# Editing a minibinder against an Hsp90 ATPase activator homologue domain

The target was the Activator of Hsp90 ATPase homologue 1/2-like C-terminal domain-containing protein from Bacteroidota.

Target sequence: MKAQVVIQIVYPQPVEQVWKAITDKEAMKIWYFDIPDFQAETGRSFDFYEPGGKNEYHHFALVQQVIPYKKLKHSWANPSHSKGISVLTWELEQLDAGTQVTLTHEGLENLADGGDAFLPENYEKGWNEILHKSLKSYLNNI

Starting binder sequence: SSTEREALDEAMAIVVFMIYRLEKRGDPRDEDVKRALRALFKILLVLDEEIEEEEERERERERRQ

Modelled complex:
Amino acid sequence: MKAQVVIQIVYPQPVEQVWKAITDKEAMKIWYFDIPDFQAETGRSFDFYEPGGKNEYHHFALVQQVIPYKKLKHSWANPSHSKGISVLTWELEQLDAGTQVTLTHEGLENLADGGDAFLPENYEKGWNEILHKSLKSYLNNI
Amino acid sequence: SSTEREALDEAMAIVVFMIYRLEKRGDPRDEDVKRALRALFKILLVLDEEIEEEEERERERERRQ
């Protein structure tokens, strides 16, 4: 069965500011993860370690699609825990009220061999915290 | 179809993990292989889009019933 998380939120900032926040590695270090090799370019790979636990989760991604100010799509894999991949897509839309961000994390059924840490409800909880707290706070303070 | 989706997901995972292992090894002699794998992955992405479009058409047909 297909498993995905879809979260949608509108930030009051213009699309250019939101796009910079999700594609600039110095910005991401503040609100997201420390990804020193990140570049928003199709075919580029990047990796990072998720802090905060004894099981340090290593994440590996391959950038699949970049449409400036509109879309960033990349794979989402955890090579130490799962043999599958999932896909994370950031989509931005300029509205009168600000910027709508839609975050879609699909293919989560492919990570099930990694155990309960990879359950869709755990991702949904984490992404909601990131979008409604971390990124929101970052954008409000720039 | 489910079988096509499963085969595609497996192929994409294989390519991603092969690139990961080669990058972790860091051997400059692997650059041609990595380039080939990235090219293959782009082809797989085209197939992924086609399968997703097919799945959306099936969902639309089900809604109309």

Nothing was measured in the laboratory, so every structure and outcome here is a computed prediction.

## 1. Design A13R

The edit A13R, in the binder's first helix, was computed to be favorable relative to the starting sequence. Alanine had rested against target loop residues G84 and I85. Arginine kept the I85 contact and formed a hydrogen bond to the backbone of target K83, while binder F17 gained contact with target A77. The long side chain probably helped by reaching a backbone carbonyl that a methyl group could not engage. This design became the running best.

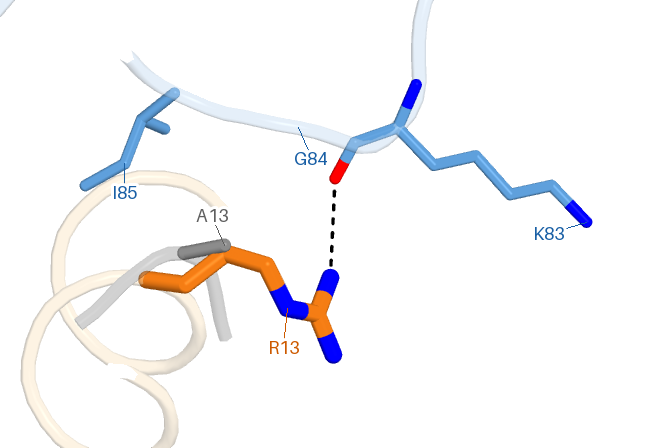
The A13R edit beside target K83, G84 and I85, with the old side chain gray, the new one orange and target residues blue. Only one of the repeated predictions is pictured each time, with dashes for its possible hydrogen bonds; some don't hold up in repeat predictions, and the text doesn't count them.

## 2. Design F17H

With F17H in the first helix, the design ranked lower than the running best. Phenylalanine had lain against target A77, P79, K83, G84 and I85. Histidine still touched P79 and K83 and hydrogen-bonded to the backbone of K83 and G84, but lost A77 and I85. Elsewhere, binder I19 met target F60, and binder R38 bonded to target S45. These gains apparently did not make up for a smaller, more polar ring, and F17 was retained.

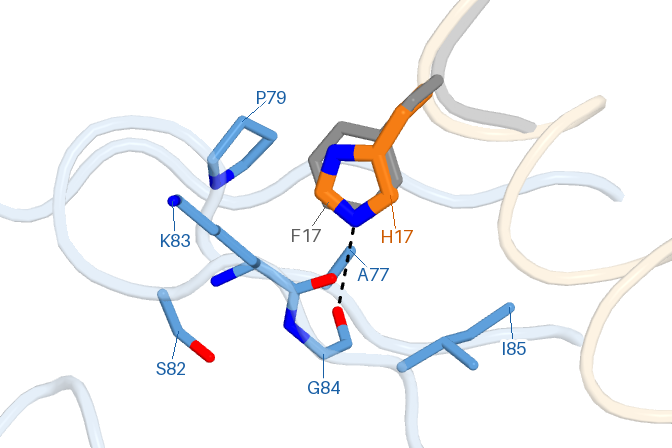
The F17H edit among target A77, P79 and S82 to I85.

## 3. Design E4K

E4K, near the start of the first helix, was predicted to be neutral. Neither glutamate nor lysine made a lasting contact with the target, which probably explained why reversing the charge mattered so little. The edit was not adopted.

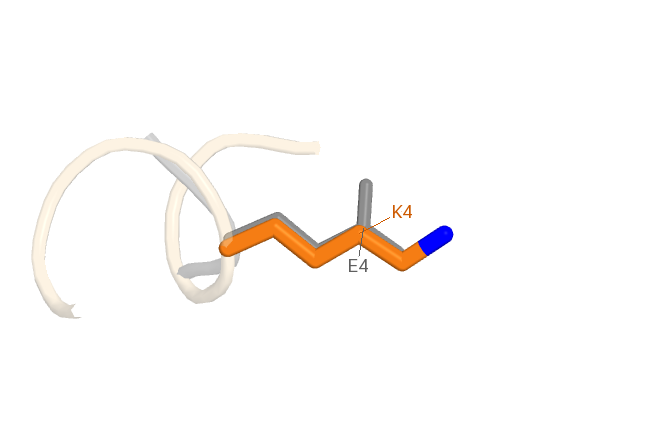
The E4K edit, with no target residue near enough to be drawn.

## 4. Design Y20M

The binder carrying Y20M in its first helix was predicted to bind much more weakly than the running best. Tyrosine had nestled against target H58 and F60, on a strand, and P79, in a loop. Methionine reached F60 and P79 but not H58, and binder E23 lost its contact with target F60. A flexible hydrophobic chain seemed a poor substitute for a flat ring among these cyclic side chains. Y20 stayed.

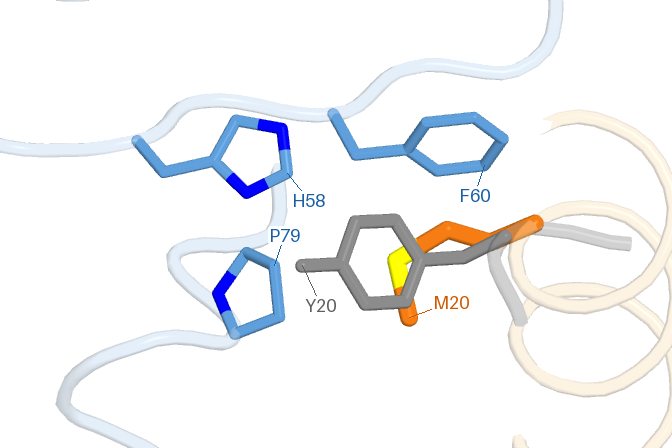
The Y20M edit next to target H58, F60 and P79.

## 5. Design F17K

F17K was computed to be strongly unfavorable. Whereas phenylalanine had covered target A77, P79 and the K83 to I85 stretch, the lysine variant could not be placed reliably on the target, so its contacts were unknown. Putting a flexible, charged chain on a largely nonpolar patch was a plausible cause. The running best was unchanged.

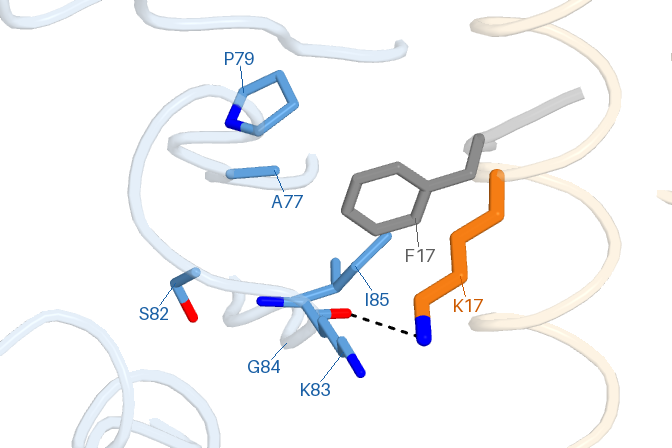
The F17K edit shown with target A77, P79 and S82 to I85.

## 6. Design Y20G

Y20G ranked far below the running best. It removed the side chain that had touched target H58, F60 and P79, and no trustworthy arrangement of the complex emerged. Glycine offered no ring to cover that surface and, as a poor helix former, may also have loosened the first helix. The edit was discarded.

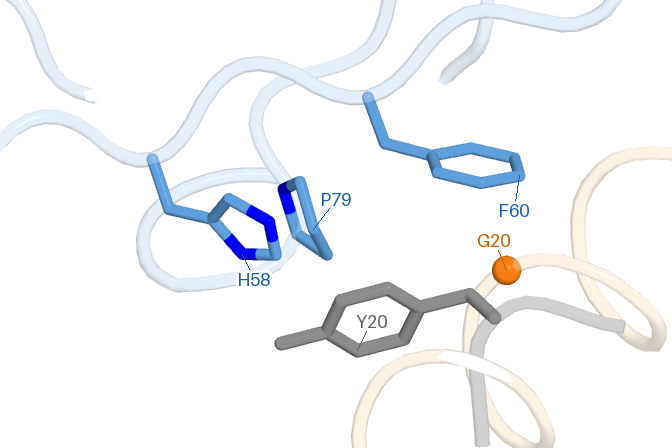
The Y20G edit shown with target H58, F60 and P79.

## 7. Design F41W

In the second helix, F41W was predicted to be beneficial. Phenylalanine had leaned on target strand residues L62 and Q64. Tryptophan preserved both contacts and added a hydrogen bond to the backbone of target V63, although binder E23 no longer touched target F60. The likely advantage was that an indole ring combines a broad nonpolar face with an NH donor, which phenylalanine lacks. This design, carrying A13R and F41W, became the running best.

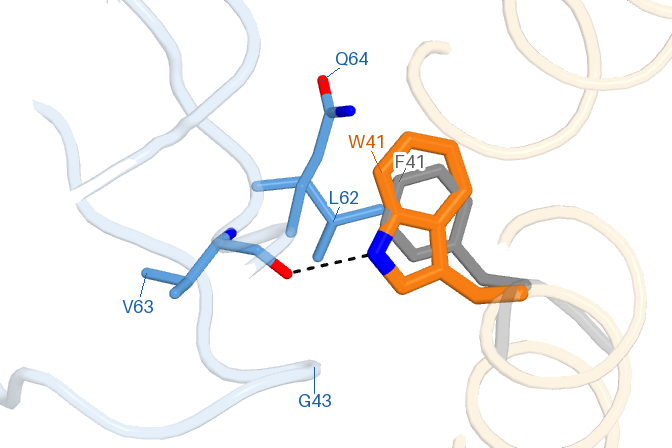
The F41W edit beside target G43, L62, V63 and Q64.

## 8. Design Y20F

Y20F left the ranking essentially unchanged. Phenylalanine met target H58, F60 and P79 just as tyrosine had. Set beside the methionine and glycine results, this suggested that the aromatic ring did the useful work and the hydroxyl was dispensable. The running best kept tyrosine.

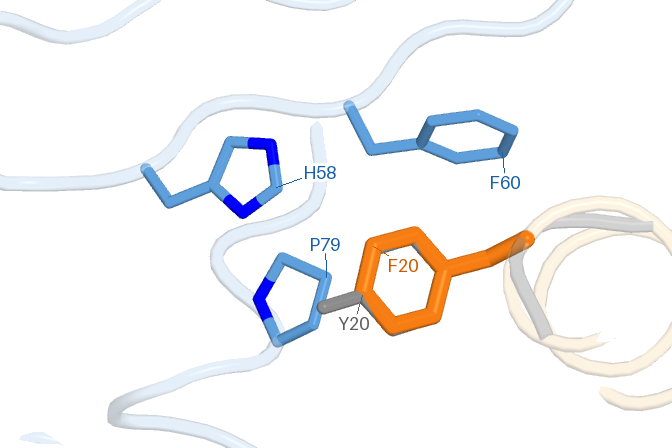
The Y20F edit next to target H58, F60 and P79.

## 9. Design F17W

The computed effect of F17W was neutral. Tryptophan retained the contacts that phenylalanine made in the running best, with target A77, P79, K83 and I85, and added a hydrogen bond to the K83 backbone. The site evidently had room for a larger aromatic group, but the extra bond brought no clear benefit. F17 remained.

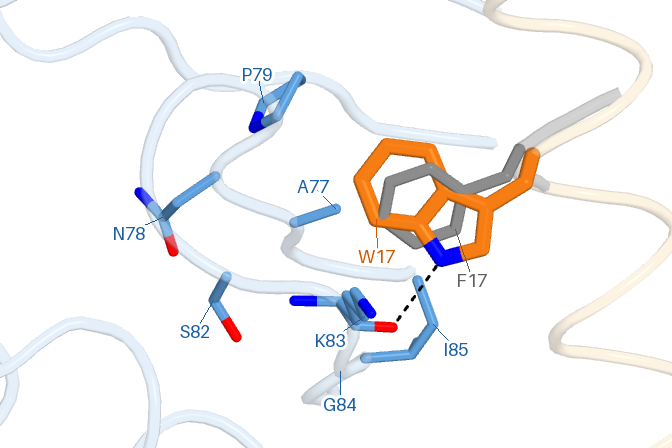
The F17W edit among target A77 to P79 and S82 to I85.

## 10. Design L45Y

L45Y, in the second helix, was predicted to be deleterious. Leucine had touched target Q64, and tyrosine extended this to Q65. Other contacts appeared too: binder M12 met target Q64, binder D48 formed a salt bridge with target K73, and binder E49 hydrogen-bonded to target Q65. The contacts did not explain the decline, though a bulky ring may have fitted awkwardly against these polar strand residues. The edit was dropped.

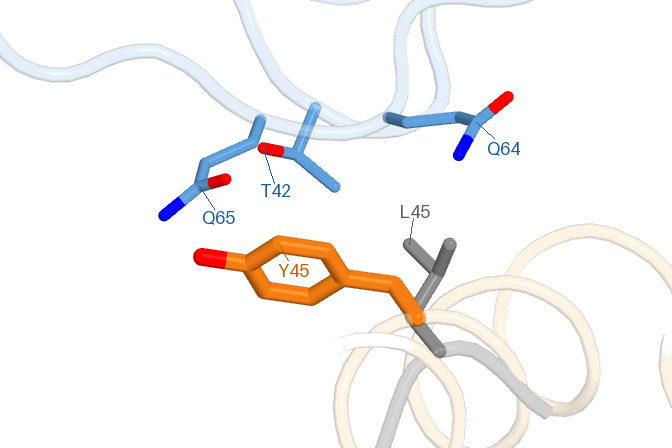
The L45Y edit near target T42, Q64 and Q65.

## 11. Design R38K

The design with R38K in the second helix ranked about level with the running best. Arginine had touched target G43 and hydrogen-bonded to its backbone, whereas the shorter lysine only grazed target G43 and S45. That bond therefore seemed to contribute little, at least when the positive charge was preserved. The edit was not carried forward.

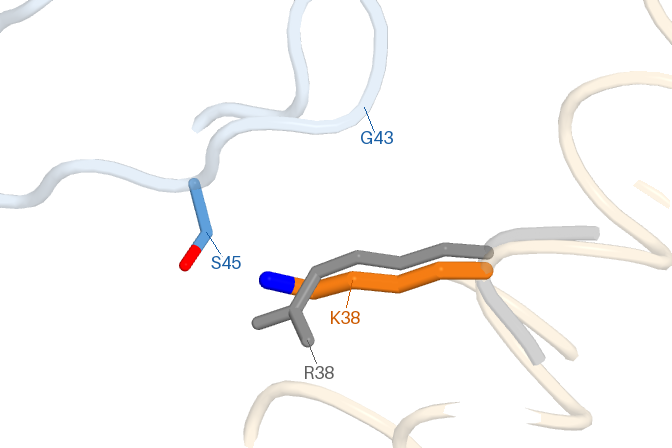
The R38K edit beside target G43 and S45.

## 12. Design Y20S

Weaker binding was predicted for Y20S. Serine kept only the contact with target F60, giving up H58 and P79, while binder I19 and E23 both came into contact with F60. The loss again pointed to a need for an aromatic ring. Serine cost less than the larger methionine had, perhaps because these neighbors partly compensated, so size alone did not order the outcomes. Y20 was retained.

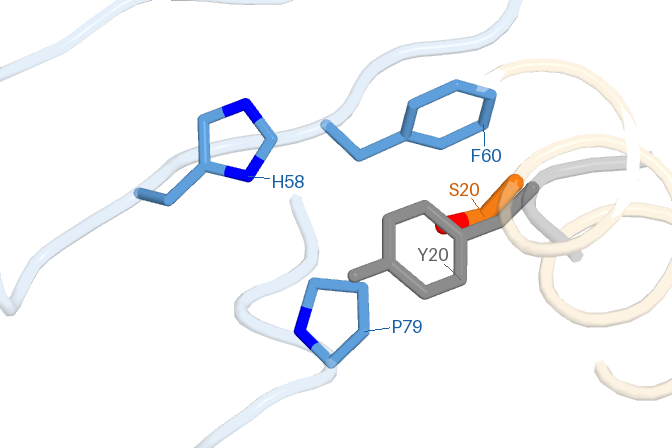
The Y20S edit next to target H58, F60 and P79.

## 13. Design E60A

E60A, toward the end of the second helix, made no appreciable difference to the ranking. Neither side chain engaged the target steadily, so removing the charge presumably left the interface undisturbed. The running best stayed as it was.

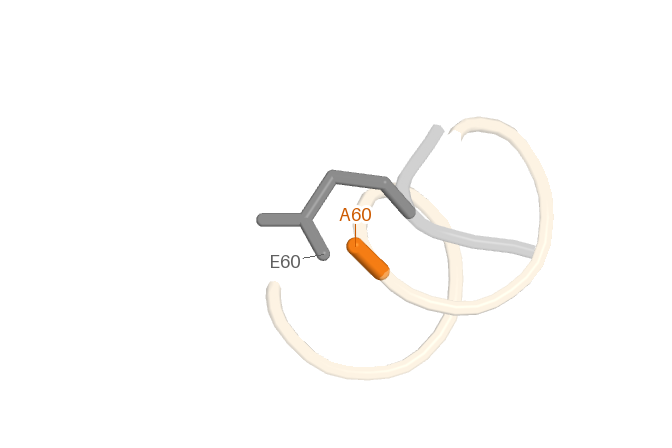
The E60A edit, with no target residue close enough to appear.

## 14. Design A36D

A neutral outcome was computed for A36D in the second helix. Like the alanine it replaced, aspartate had no persistent partner on the target. The position appeared to lie outside the binding surface, and the edit was not kept.

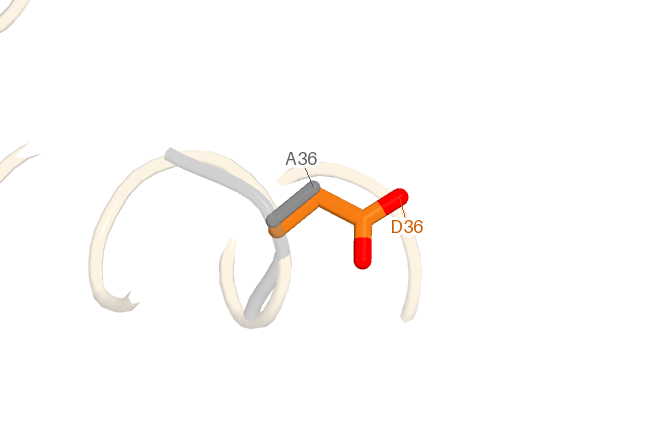
The A36D edit, with no target residue within drawing range.

## 15. Design F17Y

F17Y ranked on a par with the running best. Tyrosine kept the contacts with target A77, P79 and K83, exchanged I85 for G84, and hydrogen-bonded to the backbone of target S82 and G84. As with tryptophan, added bonds gave no clear gain. Every tolerated residue here had a large aromatic side chain and reached A77, suggesting that coverage mattered more than polar bonding. F17 stayed.

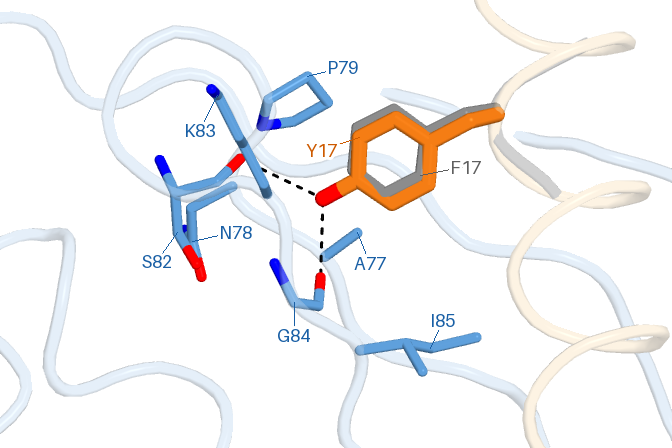
The F17Y edit among target A77 to P79 and S82 to I85.

## 16. Design R13D

R13D was computed to be unfavorable. Aspartate still touched target I85 but lost the hydrogen bond that arginine had made to the backbone of target K83. A short carboxylate cannot donate a hydrogen bond to a carbonyl, so the result supported the proposed role of arginine, although the reversed charge may also have mattered. R13 was kept.

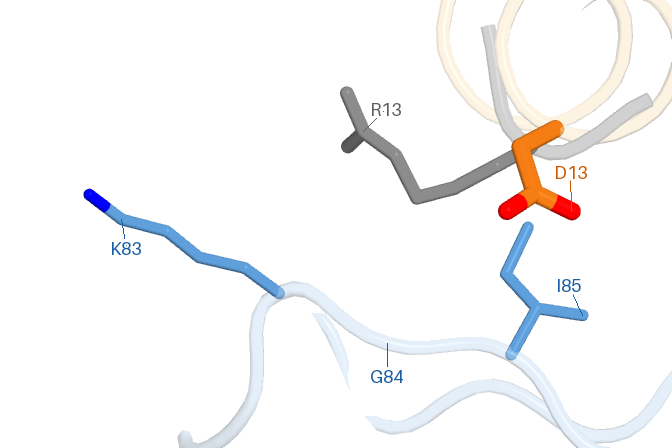
The R13D edit beside target K83, G84 and I85.

## 17. Design L45A

With L45A, the binder was predicted to bind more tightly than the running best. Alanine maintained leucine's contact with target Q64. In addition, binder M12 met target Q64, binder E23 regained target F60, and binder D48 formed a salt bridge with target K73. The M12 and D48 contacts had also appeared with the unfavorable tyrosine, so they could not alone account for the gain. A small, helix-favoring residue may have let the second helix settle more comfortably against the strand. This design became the running best.

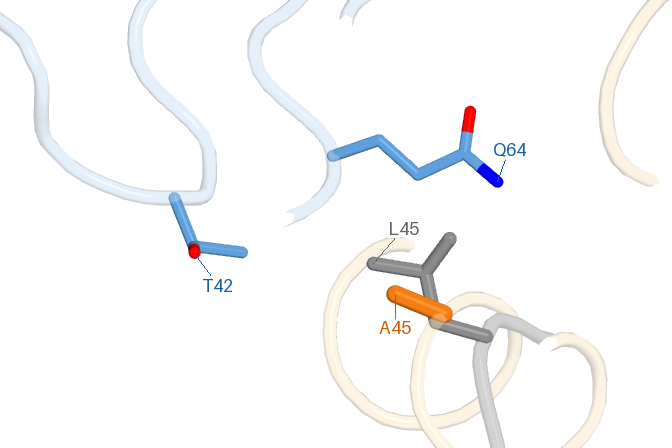
The L45A edit near target T42 and Q64.

## What the predictions favored

The best design overall combined A13R, F41W and L45A. It ranked far above the starting binder, and its interface was predicted with confidence.

Final binder sequence: SSTEREALDEAMRIVVFMIYRLEKRGDPRDEDVKRALRALWKILAVLDEEIEEEEERERERERRQ

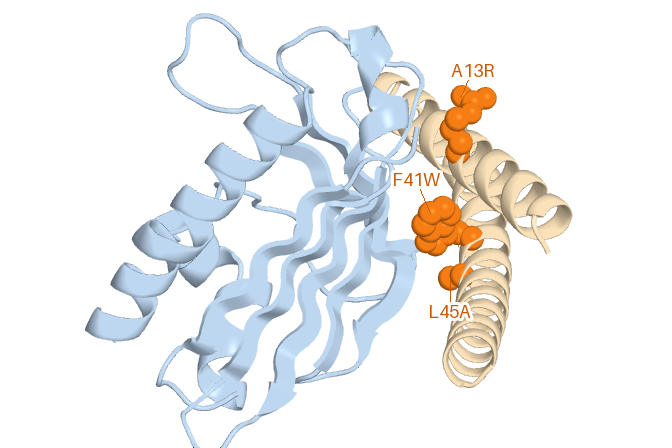
The whole final complex, with the target pale blue, the binder pale orange and side chains that differ from the start as orange spheres.

On the binder's first helix, the predictions favored large aromatic side chains at positions 17 and 20. Phenylalanine, tyrosine or tryptophan suited position 17, against target P79 and the K83 to I85 loop. Tyrosine or phenylalanine suited position 20, against target H58, F60 and P79. At position 13, arginine was preferred, probably as a long hydrogen-bond donor to the target K83 backbone.

On the second helix, they favored tryptophan at position 41, lying over target L62 and Q64 and bonding to the V63 backbone, and a small alanine at position 45 beside target Q64. The edits tried at binder positions 4, 36, 38 and 60 made little difference.

Other contacts in the final model were never tested by an edit. Binder V16 and I19 covered the hydrophobic surface around target L62. Binder E23 and E49 hydrogen-bonded to target S45 and Q65, respectively. Binder D48 and E52 formed salt bridges with target K73, and E52 also paired with target K71, though it lay near the like-charged target E106.

The choices to avoid, according to the predictions, were aspartate at binder position 13, histidine or lysine at 17, methionine, glycine or serine at 20, and bulky tyrosine at 45. Overall, this target appeared to reward aromatic coverage of its nonpolar patches, with backbone hydrogen bonds helping at selected positions but not replacing that coverage.